Mutating a nanobody against mutator protein MutT4

The nanobody covered a largely hydrophobic surface of mutator protein MutT4, where side chains from several strands met a helix and the loops on either side of it, close to the C terminus. All the structures here were computed, and every shift in binding was a prediction with no measurement behind it.

Target sequence: MNQVVRVGVAVIVMHDNKILLGERIGAHGANTWATPGGHLEFGETVEQCAVREVAEETGLTVTNIRKLDFTNDIFSAENKHYITLYVRAKYEGGEPVNKEPNKCLQWRWCDINNLPSPLFTSLKNYLTQGVLPTQD

Starting nanobody: QLQLVESGGGLVQAGGSMRLSCAASRNIDYYVMGWHRQAPGKQRELVAKIIEDSTDYADSVKGRFTISRDNTKNTVYLQMNSLKVEDTAVYYCAAYSRLLLEEYWGQGTQVTVSS

Modelled complex:
């Protein structure tokens, strides 16, 4: 058996204090809410992956990719291990279209002060990592 | 916009205790919450921070101060025990959103420890 650590890119897309989240189905983390994202492909930059995955999943165009932080997500029950790179992208308008209905039930603009539950483990890890930014 | 309002400050004798409260105007479940303080003529410094159940403290207050939160009340607390004159400062509540990448600050509450 060949166990590998994979690299994912998760894209934070904000509009008017709302975050774009999708309700996962059919994959690991079913019935949880996650950002758009997917595997970083060989030879692809993180910025290219972010733009591609948002377009493939939602039909939206995003620009100005800003690298934020990463999470080390170990899914022991599913025998999966990801380093997930979190980025922020500029929303360029339009309405999301659910382009992968076998993987996602719906896309929603979610109020950051009332996020849907439960969140996908990686997103929860990103939000709850115990490092405050310092004022430097 | 998230607003933070501190209360509970005042005058206390050295060795005494005091509890500060920070009421938030919105749900704070996924905010990093903390207390900072600024003594006269000094830079503002982190005192304590909390995210979910994980806490961290400045060395100068470890064992004496405890940060906690009640998300049903959108409130963060700072319990201060064994107070010293050096703890005299304006105490500020702060919140950080990892989604908005924004900091929010309260107006501050004065804590004065007399010998």
């Amino acid at each position: 058996m060949n166990q590998v650590v994979r690299v994912g890119v998760a894209v934070i897309v904000m509009h008017d204090n709302k975050i774009l989240l999708g309700e996962r189905i059919g994959a690991h983390g079913a019935n949880t809410w996650a950002t758009p994202g997917g595997h970083l492909e060989f030879g692809e930059t993180v910025e290219q992956c972010a733009v591609r995955e948002v377009a493939e999943e939602t039909g939206l165009t995003v620009t100005n990719i800003r690298k934020l932080d990463f999470t080390n997500d170990i899914f022991s029950a599913e025998n999966k291990h990801y380093i997930t790179l979190y980025v922020r992208a500029k929303y360029e308008g339009g309405e999301p279209v659910n382009k992968e209905p076998n993987k996602c039930l719906q896309w929603r603009w979610c109020d950051i002060n009332n996020l849907p539950s439960p969140l996908f483990t990686s997103l929860k890890n990103y939000l709850t990592q115990g490092v405050l930014p310092t004022q430097d | 916009q998230l607003q933070l309002v501190e209360s509970g400050g005042g005058l206390v004798q050295a060795g005494g205790s005091m509890r500060l409260s920070c009421a938030a105007s919105r749900n704070i479940d996924y905010y990093v919450m903390g207390w900072h303080r600024q003594a006269p003529g000094k830079q503002r410094e982190l005192v304590a921070k909390i995210i979910e159940d994980s806490t961290d403290y400045a060395d100068s207050v470890k064992g004496r101060f405890t940060i906690s939160r009640d998300n049903t009340k959108n409130t963060v607390y700072l319990q201060m025990n064994s107070l010293k004159v050096e703890d005299t400062a304006v105490y500020y509540c702060a919140a950080y959103s990892r989604l908005l990448l924004e900091e929010y600050w309260g107006q501050g509450t004065q804590v004065t420890v007399s010998s």

Numbering runs sequentially along each chain, with no antibody scheme. At the start, the nanobody's CDR3 lay across the target's strands and helix, while CDR1 reached from target N113 to the helix. Binder V32, L46 and K49 gathered around L132 in the target's tail.

Round 1 changed I to N at position 51 and Y to K at position 96, and predicted affinity fell sharply. Binder I51 in CDR2 had rested against target T128, and Y96 in CDR3 against target P133. The variant could not be placed reliably on the target. Polar replacements probably suited these packing sites poorly, though the blame could not be divided between them.

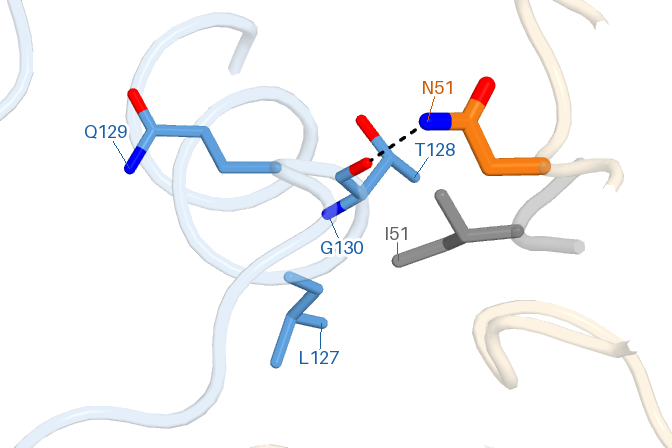
I to N at position 51 near target L127, T128 and G130, with the old side chain gray, the new one orange and target residues blue. Only one of the repeated predictions is pictured each time, with dashes for its possible hydrogen bonds; the description keeps to bonds found in a majority of the models.

In round 2, L to V at position 101 brought a large predicted loss. This CDR3 leucine had touched L68 on a target strand, and with valine no dependable binding mode emerged. Valine is shorter and branches closer to the backbone, but that modest contact did not explain so large an effect.

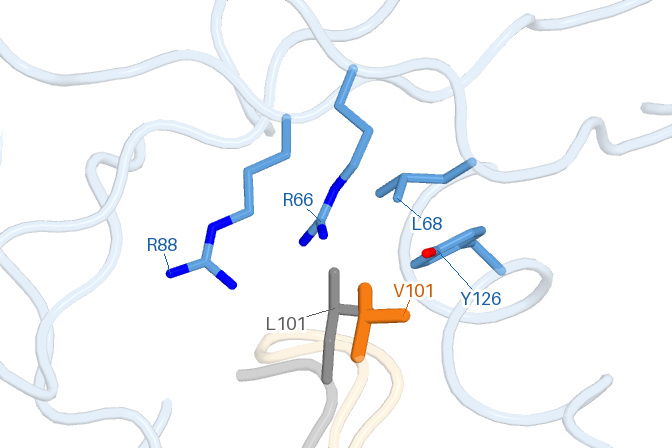
L to V at position 101, beside target R66, L68, R88 and Y126.

Round 3 paired K to H at position 49 with L to K at position 99, and the modelled interaction became much weaker. Binder K49 had lain against target L132. Binder L99 had nestled among target I12, I19, I112 and L127, with a backbone hydrogen bond to target R88. The variant's position was uncertain. Putting a charge into that greasy pocket was a likely cost, although the histidine may have contributed.

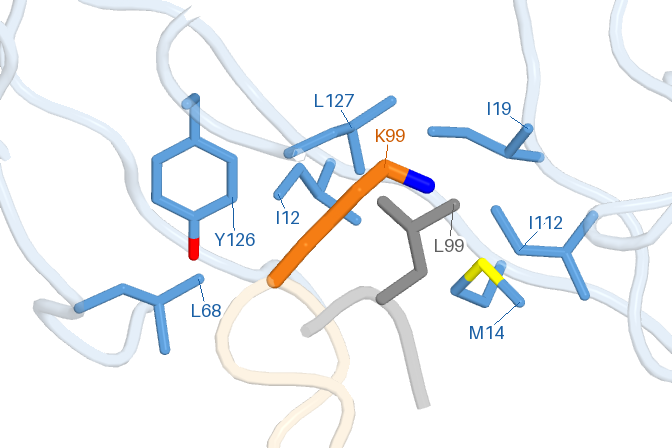
L to K at position 99, among target I12, M14, I19, I112 and L127.

Round 4, Y to M at position 96 with L to Q at position 99, was predicted to destabilize the complex severely. The original residues had engaged target P133 and the hydrophobic pocket respectively, and no trustworthy arrangement was found for their replacements. Glutamine is neutral, so even an uncharged polar group may have been unwelcome in the pocket, but the simultaneous loss of the tyrosine left that open.

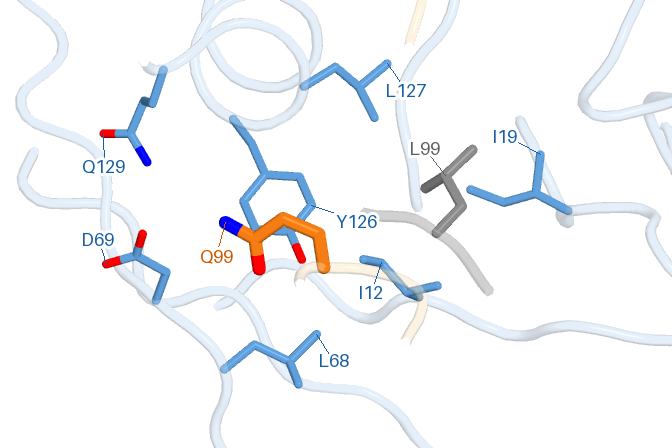
L to Q at position 99, overlaid on the earlier design's pose near target I12, I19 and L127.

Round 5 made V to N at position 32 and K to S at position 49, and predicted affinity rose. Both positions contacted target L132 before and after, while binder L101 lost its packing with target L68. These contacts did not account for the gain. Removing a long, charged lysine from beside a leucine might have helped, but neither mutation was tested alone. Both were carried forward in what became the current lead.

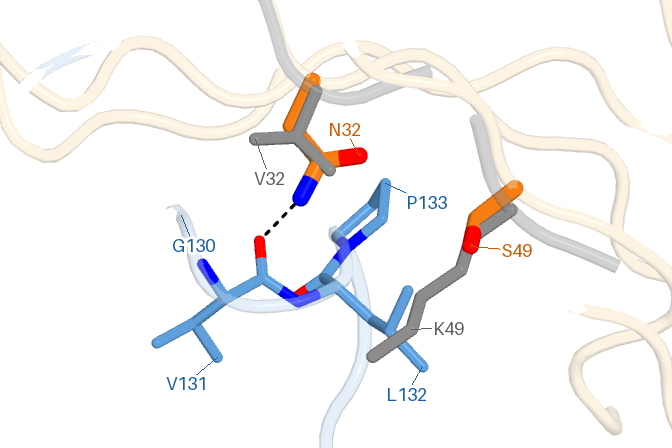
V to N at position 32 and K to S at position 49, along target G130 through P133.

Round 6 combined D to N at position 56 with L to D at position 99, for a steep predicted loss. Binder D56 had made no consistent contact, whereas L99 filled the pocket, which in the current lead also included target M14. The variant had no well-defined placement. Burying a carboxylate is expensive, so position 99 was the likelier cause, consistent with the lysine and glutamine variants.

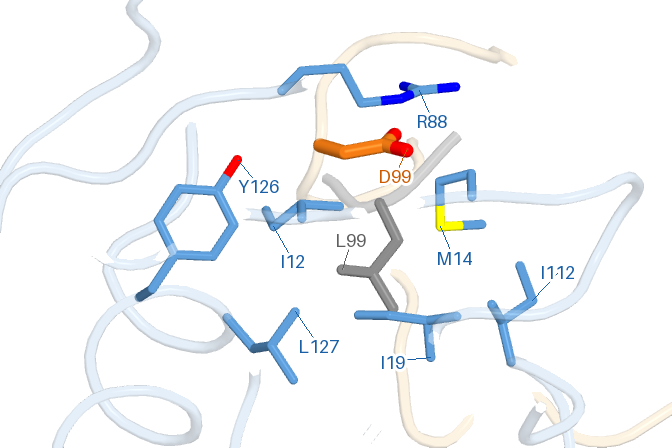
L to D at position 99, superimposed on the earlier design's pose among target I12, M14, I19, I112 and L127.

R to D at position 98, in round 7, was expected to reduce affinity greatly. The CDR3 arginine had formed a salt bridge with target D69, made hydrogen bonds involving the backbone with target Y126, and lain along target Y126 and L127. With aspartate, the complex could not be modelled with confidence. A short acidic side chain would plausibly offer the helix little packing surface and be repelled by D69.

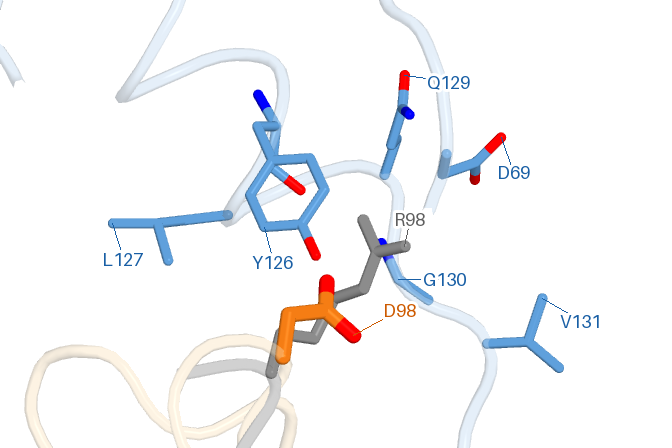
R to D at position 98, near target D69, Y126 and L127.

Round 8 introduced N to D at position 27 and L to G at position 100, and predicted affinity dropped a long way. Binder N27 had touched target N113 and shared a backbone hydrogen bond with it, while L100 had covered target M14, N17 and I112. No reliable docking remained. Glycine removes a hydrophobic side chain and loosens a loop, either of which could have mattered, as could the new charge at position 27.

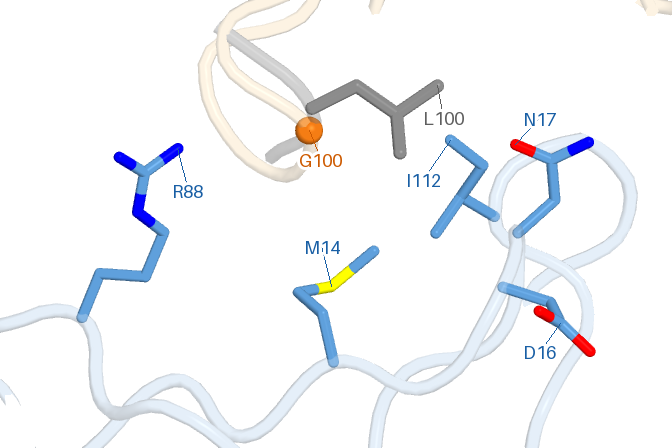
L to G at position 100, next to target M14, N17 and I112.

Round 9 tried L to E at position 101, which left predicted affinity about the same. In the current lead, the leucine only grazed target R66, L68, R88 and Y126. Glutamate formed salt bridges with both arginines and leaned against R88. Meanwhile, binder R98 traded a backbone hydrogen bond with target Y126 for one with R88, and binder N27 lost its packing against target N113. The cost of stripping water from the charges may have offset the new ion pairs. The mutation was not kept.

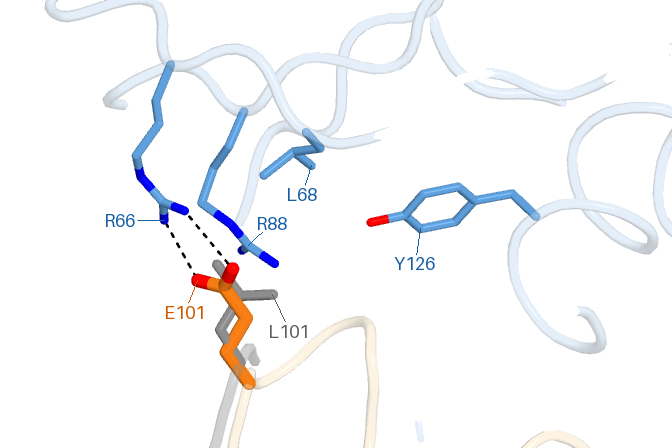
L to E at position 101, with target R66, L68, R88 and Y126.

With L to Y at position 101 in round 10, the modelled interaction weakened markedly. Tyrosine reached target L68, but binder L99 lost contact with target M14 and binder L100 with target N17. The ring seemed to gain its own contact by shifting its neighbours.

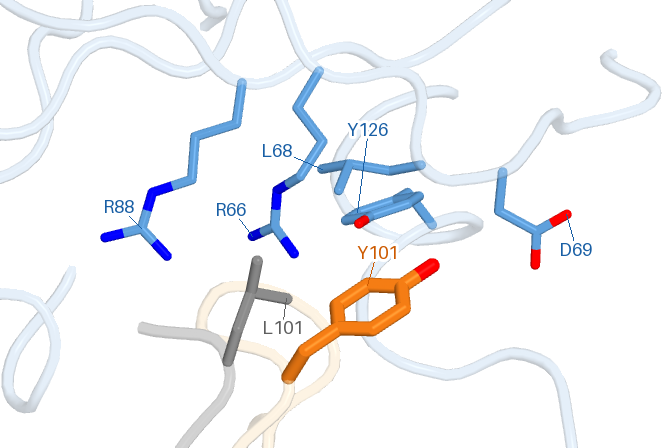
L to Y at position 101, near target R66, L68, D69 and R88.

Round 11 changed L to W at position 101 and gave another large predicted loss. Tryptophan also met target L68, and binder I51 picked up target V131. However, binder L99 lost both its contact with target M14 and its backbone hydrogen bond to target R88. Both aromatic variants thus disturbed L99, suggesting that its seating mattered more than extra contact at position 101.

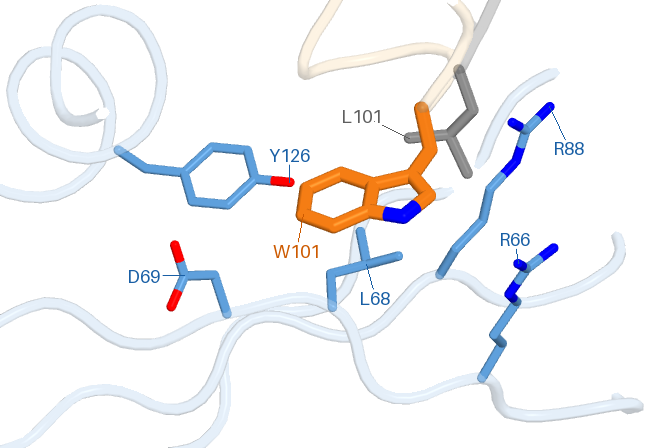
L to W at position 101, beside target L68, R88 and Y126.

In round 12, N to I at position 32 was predicted to stabilize the complex. Asparagine had touched only target L132, whereas isoleucine extended across target G130, V131 and L132. That stretch has no polar side chains, so a hydrophobic partner probably matched it better. This variant became the current lead.

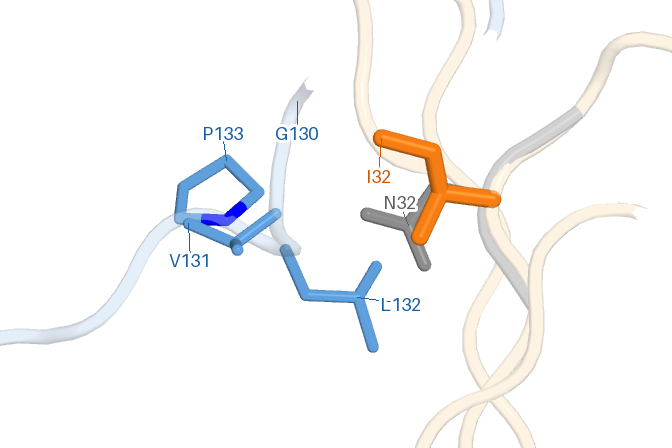
N to I at position 32, against target G130, V131 and L132.

Round 13, I to V at position 51, made no appreciable difference to predicted affinity. Valine preserved the contact with target T128, so the extra carbon of isoleucine appeared to add little. The current lead retained isoleucine.

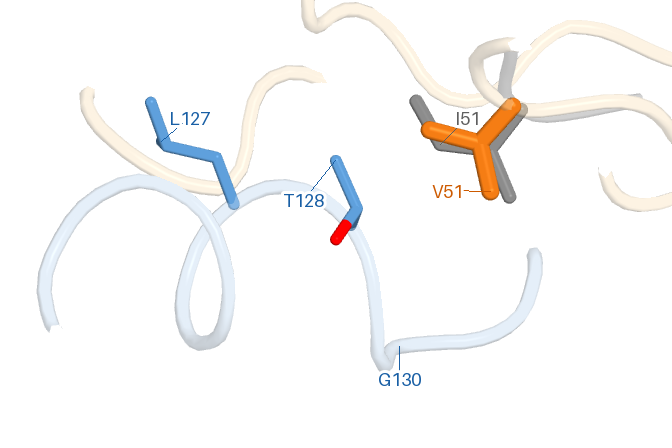
I to V at position 51, near target L127, T128 and G130.

G to F at position 34 followed in round 14, and predicted affinity fell. Glycine had scarcely reached target L132, and phenylalanine pressed against it. Binder I32 and R98 both lost target G130, however, and binder E103 lost target P133. The ring may have crowded the space around L132 and pushed the tail away from its other partners.

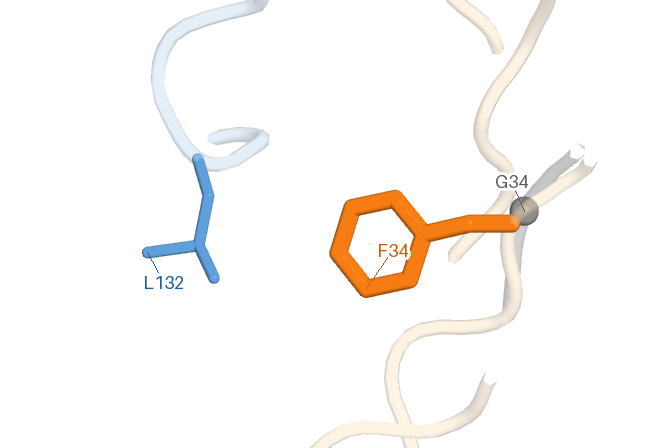
G to F at position 34, beside target L132.

Round 15 joined Y to I at position 31 with I to D at position 32, a pair expected to reduce affinity substantially. Binder Y31 had touched and hydrogen-bonded to target N113, while its replacement found no lasting partner. Aspartate at 32 kept target L132 but gave up G130 and V131. Also gone were binder N27's backbone hydrogen bond to target N113, binder E52's salt bridge with target K124, and binder R98's contact with target G130. Either the missing tyrosine or a charge beside the nonpolar tail could have started these changes.

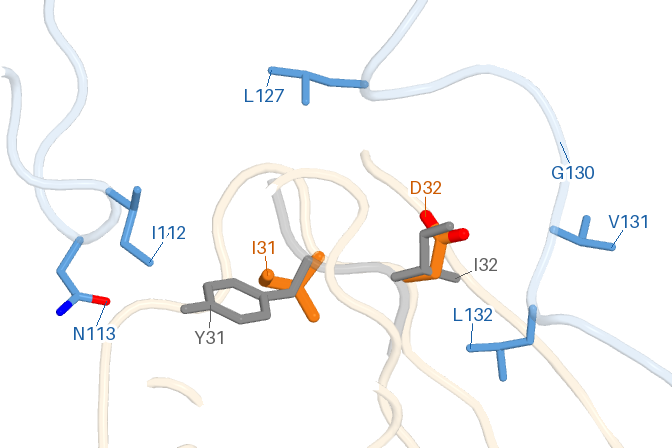
Y to I at position 31 and I to D at position 32, with target N113, G130, V131 and L132.

Round 16 changed R to M at position 98 and E to I at position 103, and the modelled interaction grew stronger. Methionine gave up the salt bridge with target D69 and arginine's side-chain hydrogen bond to the backbone of target Y126. It kept its own backbone hydrogen bond to Y126 and the packing with target Y126, L127 and G130. Isoleucine at 103 held on to target P133 and added D136. Binder framework residue H36 also came into contact with target L132 and T134 and hydrogen-bonded to the backbone of P133.

The salt bridge was therefore dispensable in this combination. Taken with the aspartate in round 7, this suggested that position 98 mainly supplied a long side chain to lie along the helix. The gain could not be assigned to either mutation, and both entered the current lead.

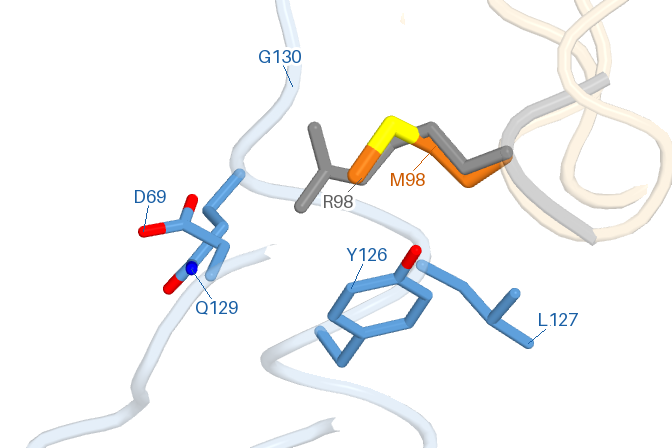
R to M at position 98, near target D69, Y126, L127 and G130.

In round 17, Y to L at position 31 with A to M at position 94 produced a heavy predicted loss. Leucine did not maintain tyrosine's contacts with target N113, and binder N27 again lost its backbone hydrogen bond there. Methionine touched target L132 as alanine had, but binder H36 lost its hydrogen bond to target P133 and its contact with T134. A loosened CDR1 and crowding at the tail were both plausible causes.

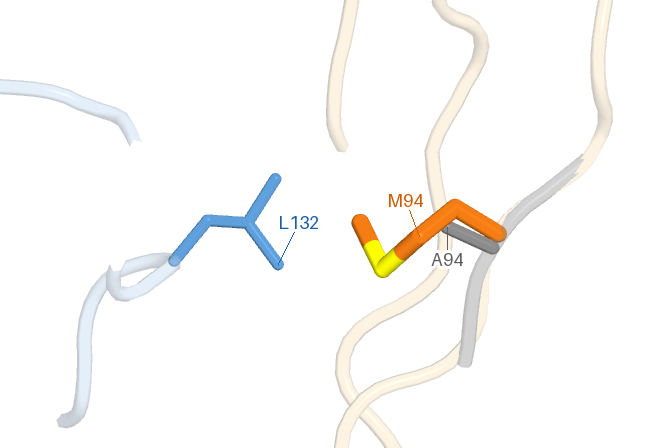
A to M at position 94, next to target L132.

The best design overall came from round 16, with predicted affinity far above that of the start and a confidently modelled interface. Its net mutations were V to I at position 32, K to S at position 49, R to M at position 98 and E to I at position 103.

Final nanobody: QLQLVESGGGLVQAGGSMRLSCAASRNIDYYIMGWHRQAPGKQRELVASIIEDSTDYADSVKGRFTISRDNTKNTVYLQMNSLKVEDTAVYYCAAYSMLLLEIYWGQGTQVTVSS

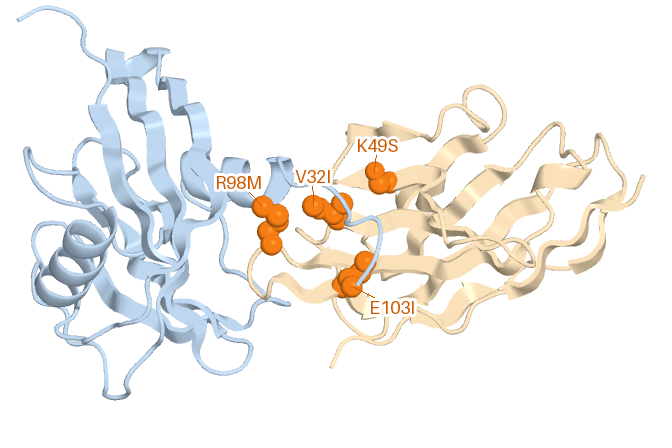
The whole final complex, with the target pale blue, the nanobody pale orange and side chains that differ from the start as orange spheres.

Against MutT4, the predictions favored a hydrophobic CDR3. Binder L99 occupied the pocket of target I12, M14, I19, I112 and L127, binder L100 lay alongside, and both made backbone hydrogen bonds to target R88. Position 98 suited a long side chain such as methionine. Along the target's tail, the preferred arrangement had isoleucine at binder positions 32 and 103, tyrosine at 96, and small residues at 34, 49 and 94 around target L132. Binder N27 and Y31 held target N113, and either isoleucine or valine served at 51. Binder Y30 lay broadly against the helix and the preceding loop but was never varied.

The predictions argued against aspartate at 98, valine or large aromatics at 101, and phenylalanine at 34. With less certainty, because the mutations came in pairs, they also disfavored polar or charged residues at 99, glycine at 100, aspartate at 32 and replacing binder Y31. New salt bridges at position 101 brought no predicted benefit. Overall, the models favored nonpolar side chains that fitted the target's pocket, helix and tail without displacing their neighbours.